# A nanobody on the helical face of UbiX

The surface this nanobody covers on the bacterial flavin prenyltransferase UbiX is built mostly from helices and the short loops beside them. It mixes nonpolar patches with arginines and many acidic side chains. Structures and binding verdicts alike are computed here, and none is measured.

The target sequence is: MRIIVGMTGASGAAVGVDFLRRCPAEKYLILTKWGRYVLKEETGLTEHHLAEHVKKSFSDDDLAAPFSSGSNPFDALVIHPCSVSTMAKIACGIADTLLTRIAHVALKERRRLIVCVRETPLSTIHLEQAAKLSQAGAIIMPISPPFYHKPQSIEEMTAQFNDKLLSLLGFEASLAWRSEALE

The starting nanobody is: QVQLVESGGGLVQAGDSLRLSCAASGRTVITFLAGWFRQALGKEREFVAVIGLYSGRTYYTDSVKGRFTISRDNAKNTVYLQMNSLKPEDTAVYYCARSVFSDLRGAVKPSEYDYWGQGTQVTVSS

Backbone model:
């Protein structure tokens, strides 16, 4: 399975990093300009720290990258975290960056697009744009971890959100850290 | 920039106890796991123990189970390794590390850690 992971300027970079490390797929990384800023601000990490967990990274400015064409296959695009600005561009048909271009390839070719939007509160404009993308076949998955699994920590909340995301991608890893917690 | 500083190393005799500390300072960043690794002379850095900074859950390499205890004090931003019943085989430079990763059992390789201390020497004589 081949997955493209986009990280944008929304808060929640650590949740995106955890997904990137836990996802067993062949992964390609795109960091937007503001995604690099938020990643460094929240976690201190850079693209270099993430390199061991991805096959390759592409600049968001690189519209000549292979995935800008539908002739290069990928199974899913996961935007995690996704800013409302990036979501809005996609909803409005704007494909002026590599990430937004790949999102439109996913939509037109009916490949999976998962949008892990992080914003609170959401405006009516944001809600209408999310609805439009959902109607077009995208999965809108706000970074709003569940509480019914009774998380006792930030890492449990993070893990539980990313568990659902992995499940949506067809991975049934039981997430060994929960089993190890019984030790 | 996050800075990790180990302390508490030294020379002890077999059977003694020693407590290592790892204080984190500098820029506040999000991390989930803290680990201890060790490197004996001429060998690769190996996993010792890991703790979830907020969950408190732990995992240990087999050779230290029952003898070593990892713990944390989040108010002091410090992680500890209590080492009991020390053996000459425990002689190494001990490194603390931190990671943005939620998989405690998967965090047994140095490549899964983002921030490292400079190390503290532990020497256990016969």
């Amino acid at each position: 399975m081949r997955i493209i992971v986009g990280m944008t300027g929304a808060s929640g970079a650590a949740v995106g990093v955890d997904f990137l490390r836990r996802c067993p797929a062949e992964k390609y990384l795109i960091l937007t300009k503001w995604g690099r800023y938020v990643l460094k601000e929240e976690t201190g990490l850079t693209e270099h720290h993430l390199a061991e967990h991805v096959k390759k990274s592409f600049s968001d400015d690189d519209l000549a990258a292979p995935f800008s064409s539908g002739s290069n296959p990928f199974d899913a695009l996961v935007i995690h975290p996704c800013s409302v600005s990036t979501m809005a561009k996609i909803a409005c048909g704007i494909a002026d960056t590599l990430l937004t271009r790949i999102a439109h390839v996913a939509l037109k070719e009916r490949r999976r697009l998962i949008v892990c939007v992080r914003e609170t509160p959401l405006s009516t404009i944001h809600l209408e744009q999310a609805a439009k993308l959902s109607q077009a076949g995208a999965i809108i998955m706000p970074i709003s971890p569940p509480f019914y699994h009774k998380p006792q920590s930030i890492e449990e909340m993070t893990a539980q959100f990313n568990d659902k995301l992995l499940s949506l991608l067809g991975f049934e890893a039981s997430l060994a850290w929960r089993s190890e917690a019984l030790e | 920039q996050v800075q990790l500083v180990e302390s508490g190393g030294g020379l002890v005799q077999a059977g003694d106890s020693l407590r290592l500390s790892c204080a984190a300072s500098g820029r506040t960043v999000i991390t989930f796991l803290a680990g201890w690794f060790r490197q004996a002379l001429g060998k690769e850095r190996e996993f010792v123990a890991v703790i979830g900074l907020y969950s408190g859950r732990t995992y240990y390499t087999d050779s230290v189970k029952g003898r070593f205890t990892i713990s944390r004090d989040n108010a002091k931003n410090t992680v500890y390794l209590q080492m009991n019943s020390l053996k000459p085989e425990d002689t190494a430079v001990y490194y603390c590390a931190r990671s943005v990763f939620s998989d405690l059992r998967g965090a047994v390789k140095p490549s899964e850690y983002d921030y490292w201390g400079q190390g503290t020497q532990v020497t256990v004589s016969s």

Residues are numbered sequentially along each chain, without an antibody numbering scheme. At the start, the binder's CDR1 lies against the target's A14, E42 and T43 and reaches the helix carrying I154, E155 and T158. CDR2 meets the beginning of that helix, while CDR3 covers the target's D18, R21, R22 and L45.

Each step edits the binder and is compared with the template, meaning the best design so far.

## CDR3 and CDR2 against the charged helices

What does D103T, in CDR3, do to the starting design? The predicted effect is strongly negative, and the template stays as it is. The binder's D103 only grazes the target's A176, yet with threonine there the model finds no convincing placement for the nanobody. So faint a contact does not explain the result. The aspartate may help shape its own loop, a job that a neutral, branched side chain could do poorly.

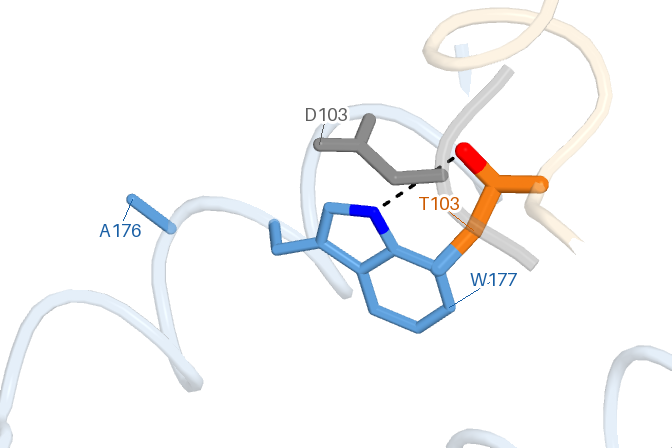
D103T near the target's A176 and W177, with the old side chain in gray, the new one in orange and target residues in blue. The close-ups each come from a single predicted structure, whose polar contacts are dashed; some don't hold up in repeat predictions, and the text doesn't count them.

How does E112F, further along CDR3, fare? It comes out ahead in the prediction and becomes the template. The glutamate hardly reaches the target's R21 and H53, whereas phenylalanine rests against both. Elsewhere, the binder's R27 gains contact with the target's E41, and the binder's S99 loses its hydrogen bond to R21. An aromatic ring can lie against the flat groups of arginine and histidine, so it plausibly uses this spot better than the loosely engaged glutamate.

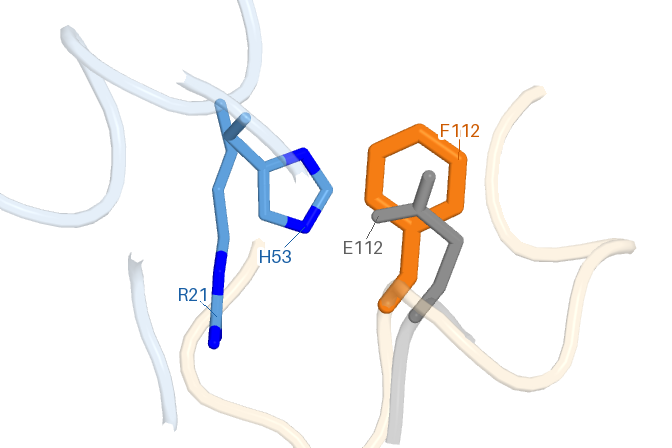
E112F beside the target's R21 and H53.

What follows from reversing a charge in CDR2 with R57D? The predicted effect is neutral, and the edit is not kept. R57 packs against the target's E156 and forms a salt bridge with it, while aspartate puts a negative charge near that glutamate. Meanwhile the binder's S102 picks up a hydrogen bond to the target's R22 and contact with E155. Either these gains offset the loss or the salt bridge contributes little.

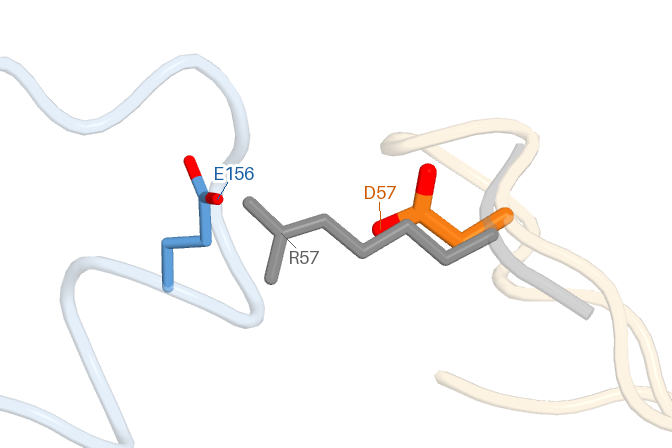
R57D next to the target's E156.

What happens when CDR2 takes L53K and Y54H together? The pair comes out far behind in the prediction and is dropped. In the template, both positions hydrogen-bond through their backbone to the target's E155, and Y54 also lies against S153, I154 and E155. The variant has no reliable binding pose. Lysine might seem to suit an acidic helix, but new side chains can disturb the loop that presents those backbone groups. Neither edit can be singled out.

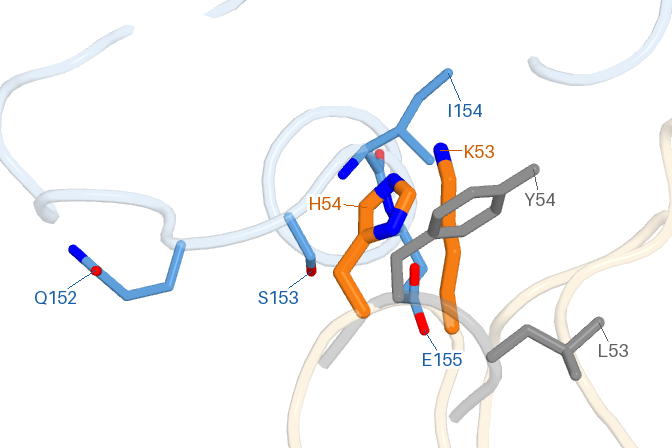
L53K and Y54H, laid onto the template's pose, with the target's Q152, S153, I154 and E155.

And S99K combined with S102W, both in CDR3? Here the predicted effect is heavily negative, so the template is unchanged. S99 only brushes the target's R21. S102 is more involved, hydrogen-bonding to D18 through both backbone and side chain and fitting against A159. With the two edits, the complex is no longer modelled with confidence. Tryptophan may crowd the serine's site and lysine may be repelled by R21, but this step cannot separate the two possibilities.

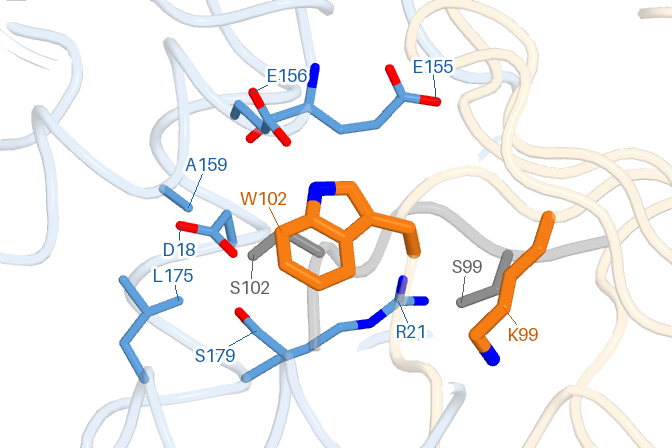
S99K and S102W among target residues including D18, R21, E155 and A159.

Where does F101M leave CDR3? The design comes out ahead in the prediction, and M101 joins F112 in the template. Phenylalanine lies against the target's R21 and R22, while methionine keeps only R22. However, the binder's D103 now meets R22 as well, and its I30 packs against the target's E42. A slimmer, flexible side chain may let the neighbouring residues settle more closely, even though it touches less of the target itself.

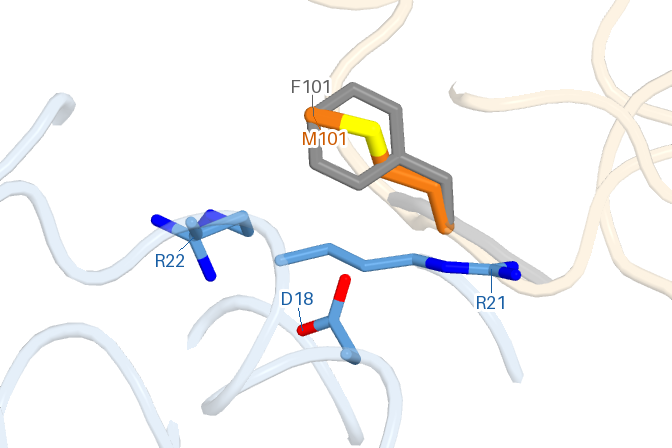
F101M with the target's D18, R21 and R22.

## The nonpolar contacts of CDR1

What is the effect of V29S? In the prediction it falls far behind, and valine stays. V29 sits against the target's T43, next to the binder's I30, which shares a backbone hydrogen bond with the target's E42. The serine variant cannot be placed with confidence. Serine is smaller and polar, so it probably gives up the nonpolar fit against threonine and may loosen this part of the loop.

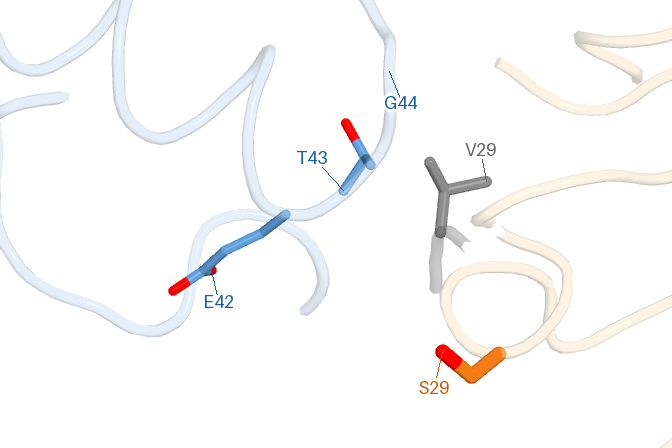
V29S, laid onto the template's pose, near the target's E42, T43 and G44.

How does adding a hydroxyl with F32Y play out? The predicted effect is sharply negative, and the edit is discarded. F32 nestles among the target's A14, I154, E155 and T158, linking two helices, whereas tyrosine yields no trustworthy pose. A likely reading is that the ring already fills its space, leaving the hydroxyl without room or a hydrogen-bond partner.

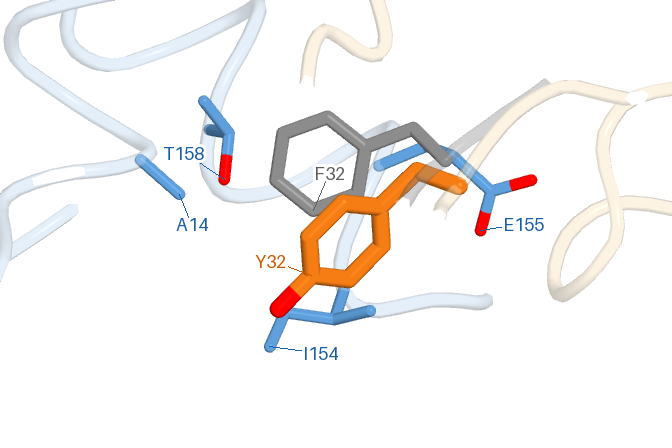
F32Y, laid onto the template's pose, among the target's A14, I154, E155 and T158.

## Position 54 and the flank of CDR3

What comes of pairing Y54D in CDR2 with F112P in CDR3? The predicted effect is positive, and both edits enter the template. Y54 lies against the target's I154 and E155. Aspartate keeps the backbone hydrogen bond to E155, packs against S153 and I154, and adds a side-chain hydrogen bond to the backbone of I154. The first turn of a helix exposes backbone NH groups that suit a short carboxylate, which may outweigh the like charge of nearby E155.

At position 112, proline gives up the ring's packing on the target's R21 and H53, and its backbone hydrogen-bonds to R21 instead. Phenylalanine and proline thus both engage that arginine more than the original glutamate does, by different means. The gain belongs to the two edits together.

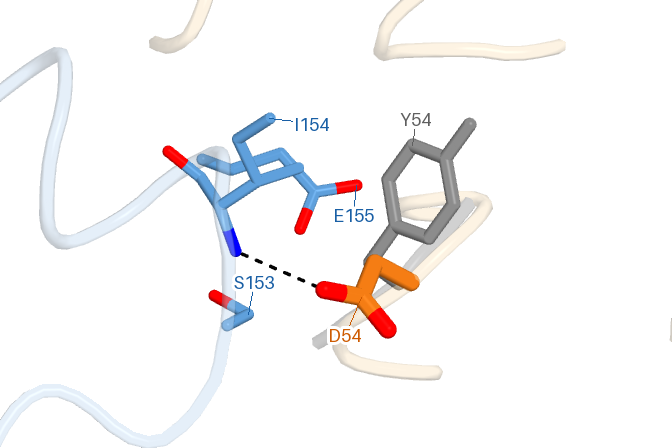
Y54D with the target's S153, I154 and E155.

What does S111V, next door in CDR3, change? It comes out behind in the prediction and is set aside. Serine is only just within reach of the target's E52 and H53, while valine packs against E52. The added contact does not account for the decline, though a nonpolar group may be a poor neighbour for a carboxylate that prefers water.

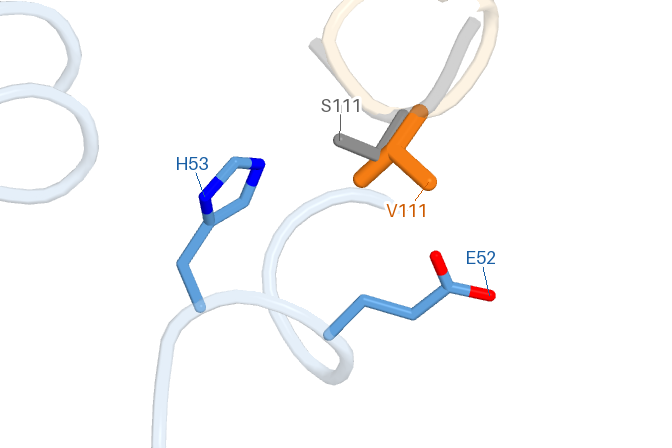
S111V near the target's E52 and H53.

How does R105K, which keeps a positive charge in CDR3, compare? It comes out level in the prediction, and the template retains arginine. R105 lies against the target's E180 and forms a salt bridge with it, while lysine makes no lasting contact with the target. This suggests that the bridge, to a loop near the end of the target chain, adds little.

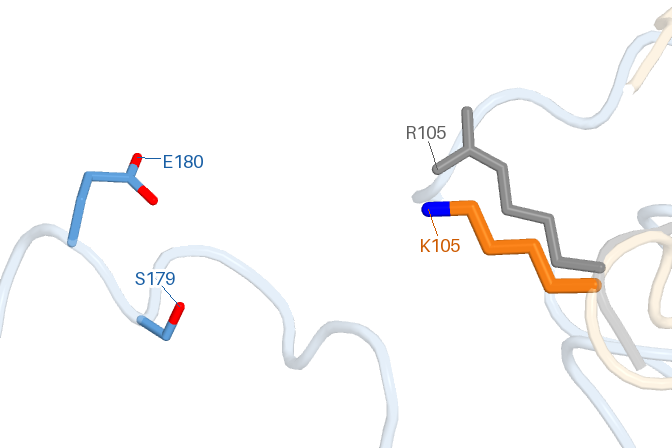
R105K near the target's S179 and E180.

What if D54F in CDR2 accompanies R105S in CDR3? The predicted effect is large and negative, and neither edit is carried forward. Phenylalanine keeps the backbone hydrogen bond to the target's E155 and leans on that residue, but loses the aspartate's contacts with S153 and I154. Serine at 105 loses hold of E180. The binder's S55 gains a hydrogen bond and packing with E155, which is evidently not enough. Since lysine also loses E180 without penalty, suspicion falls on position 54, although serine removes a charge too and is not tested alone.

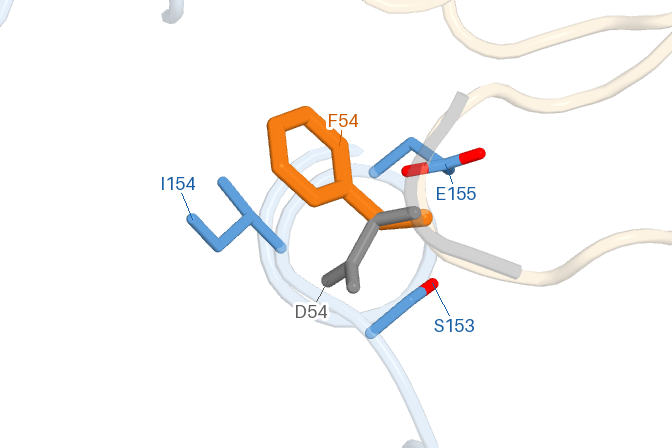
D54F with the target's S153, I154 and E155.

What about D54M by itself? This variant comes out behind in the prediction, so aspartate remains. Like phenylalanine, methionine rests on the target's E155 and keeps the backbone bond to it, while losing the packing on S153 and I154 and the hydrogen bond to I154. The binder's S55 also loses its backbone bond to E155. This single edit supports the inference that the aspartate's fit at the helix tip is worth more than relief from charge repulsion.

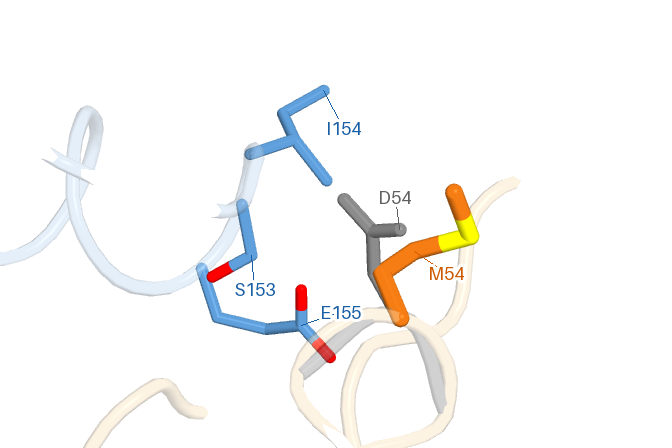
D54M beside the target's S153, I154 and E155.

How do D54K and S55E work out together in CDR2? They land far behind in the prediction and are left out. In the template, both positions make backbone hydrogen bonds to the target's E155, but the variant has no dependable pose. Lysine cannot accept the hydrogen bond from I154, and glutamate brings a new negative charge toward E155 and E156. Either or both could be responsible.

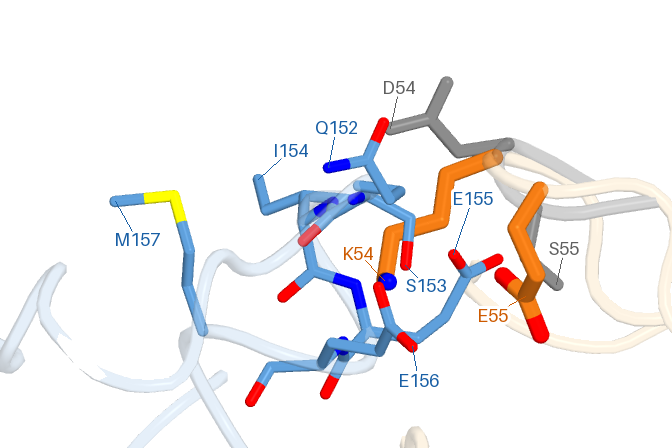
D54K and S55E, laid onto the template's pose, along the target's Q152 to M157.

## CDR3 from the L45 loop to D18

What does removing a hydroxyl with Y115F do? The predicted effect is negligible, and the template keeps tyrosine. Y115 hydrogen-bonds to the backbone of the target's T43 and packs on L45. Phenylalanine loses that bond but lies against both G44 and L45, and the binder's S102 gains a hydrogen bond to the target's R22. The ring's contact with leucine, common to both versions, seems more relevant than the hydroxyl.

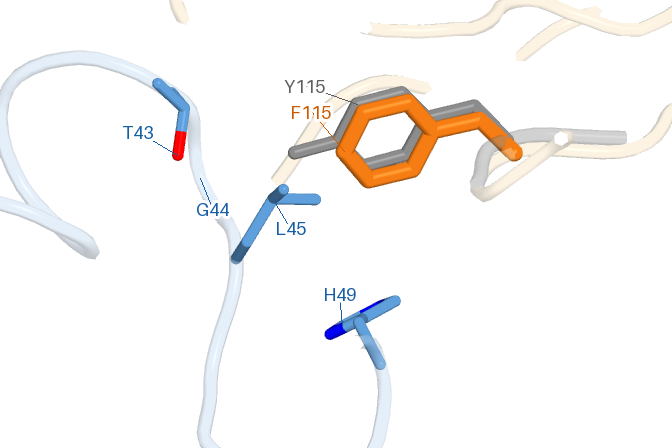
Y115F with the target's T43, G44, L45 and H49.

Where does S111Y come out? It is behind in the prediction, and serine stays. Tyrosine packs against the target's E52 and H53, which serine scarcely reaches. As with valine, more contact brings a poorer result, and the contacts do not show why. Both replacements are bulkier than serine, so this position may simply favor a small residue.

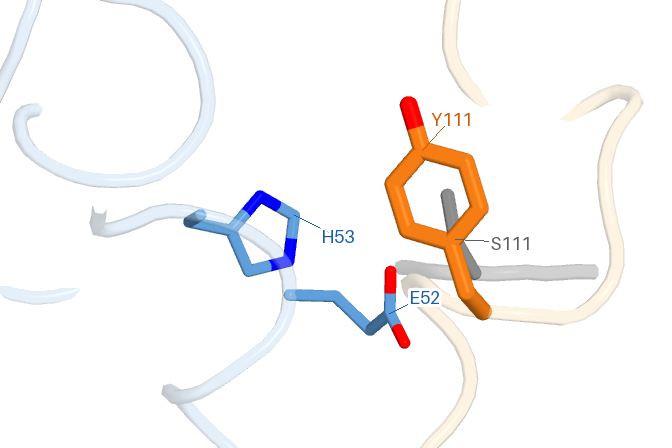
S111Y against the target's E52 and H53.

What does an extra methyl group from S102T bring? The prediction is about even, and the edit is not adopted. Threonine preserves both hydrogen bonds to the target's D18 and the packing on E155 and A159, and adds packing on D18 and T158. The binder's V100 also reaches the target's T43. The site appears to accept either small hydroxyl-bearing residue, with no reward for the extra bulk.

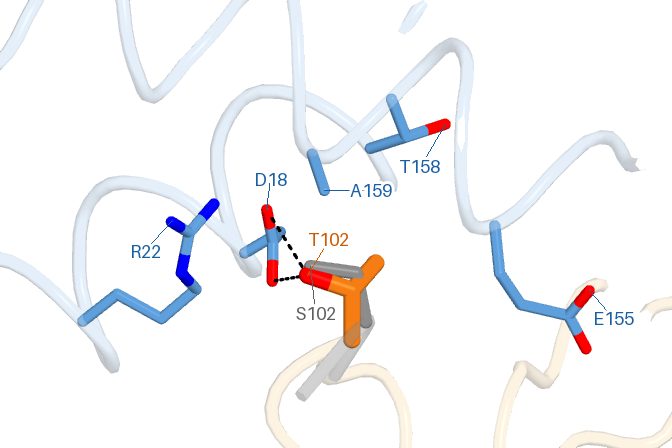
S102T among the target's D18, R22, E155, T158 and A159.

## What this surface asks of a binder

The best design carries Y54D, F101M and E112P, the last reached by way of phenylalanine. It comes out far ahead of the start in the prediction, with a confidently modelled interface.

Its sequence is: QVQLVESGGGLVQAGDSLRLSCAASGRTVITFLAGWFRQALGKEREFVAVIGLDSGRTYYTDSVKGRFTISRDNAKNTVYLQMNSLKPEDTAVYYCARSVMSDLRGAVKPSPYDYWGQGTQVTVSS

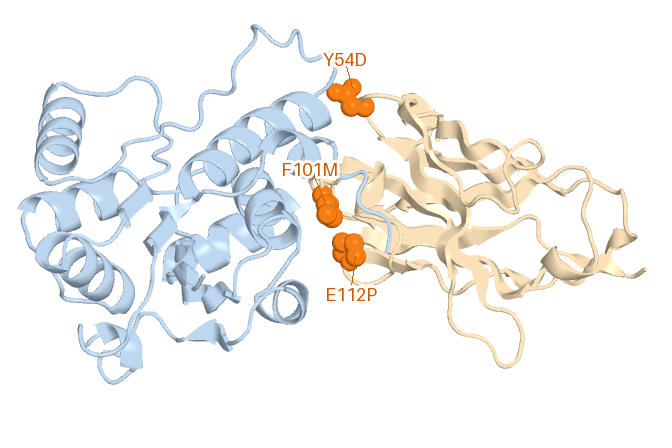
The final complex, with the target in pale blue, the binder in pale orange and the side chains that differ from the start as orange spheres.

The predictions favor closely fitted nonpolar residues in CDR1: V29 against the target's T43, and F32 between A14 and the helix bearing I154 and T158. In CDR2, they favor backbone hydrogen bonds from positions 53 to 55 to the target's E155, with a short acceptor, aspartate, at 54 to meet the backbone of I154.

In CDR3, they favor flexible methionine at 101 against the target's R22, serine or threonine at 102 for D18, and an aromatic ring at 115 over L45. The target's R21 is held by the backbones of the binder's V100 and P112 and by a salt bridge from D114, though V100 and D114 are never edited. D103 and a small residue at 111 are worth keeping despite their sparse contacts.

The predictions argue against serine at 29, tyrosine at 32, methionine at 54 and extra bulk at 111. Paired edits that bring lysine into CDR2, or enlarge 99 and 102 together, also fare badly. The salt bridges from the binder's R57 and R105 appear dispensable, so on this surface the models favor local fit and backbone hydrogen bonding over simple charge matching.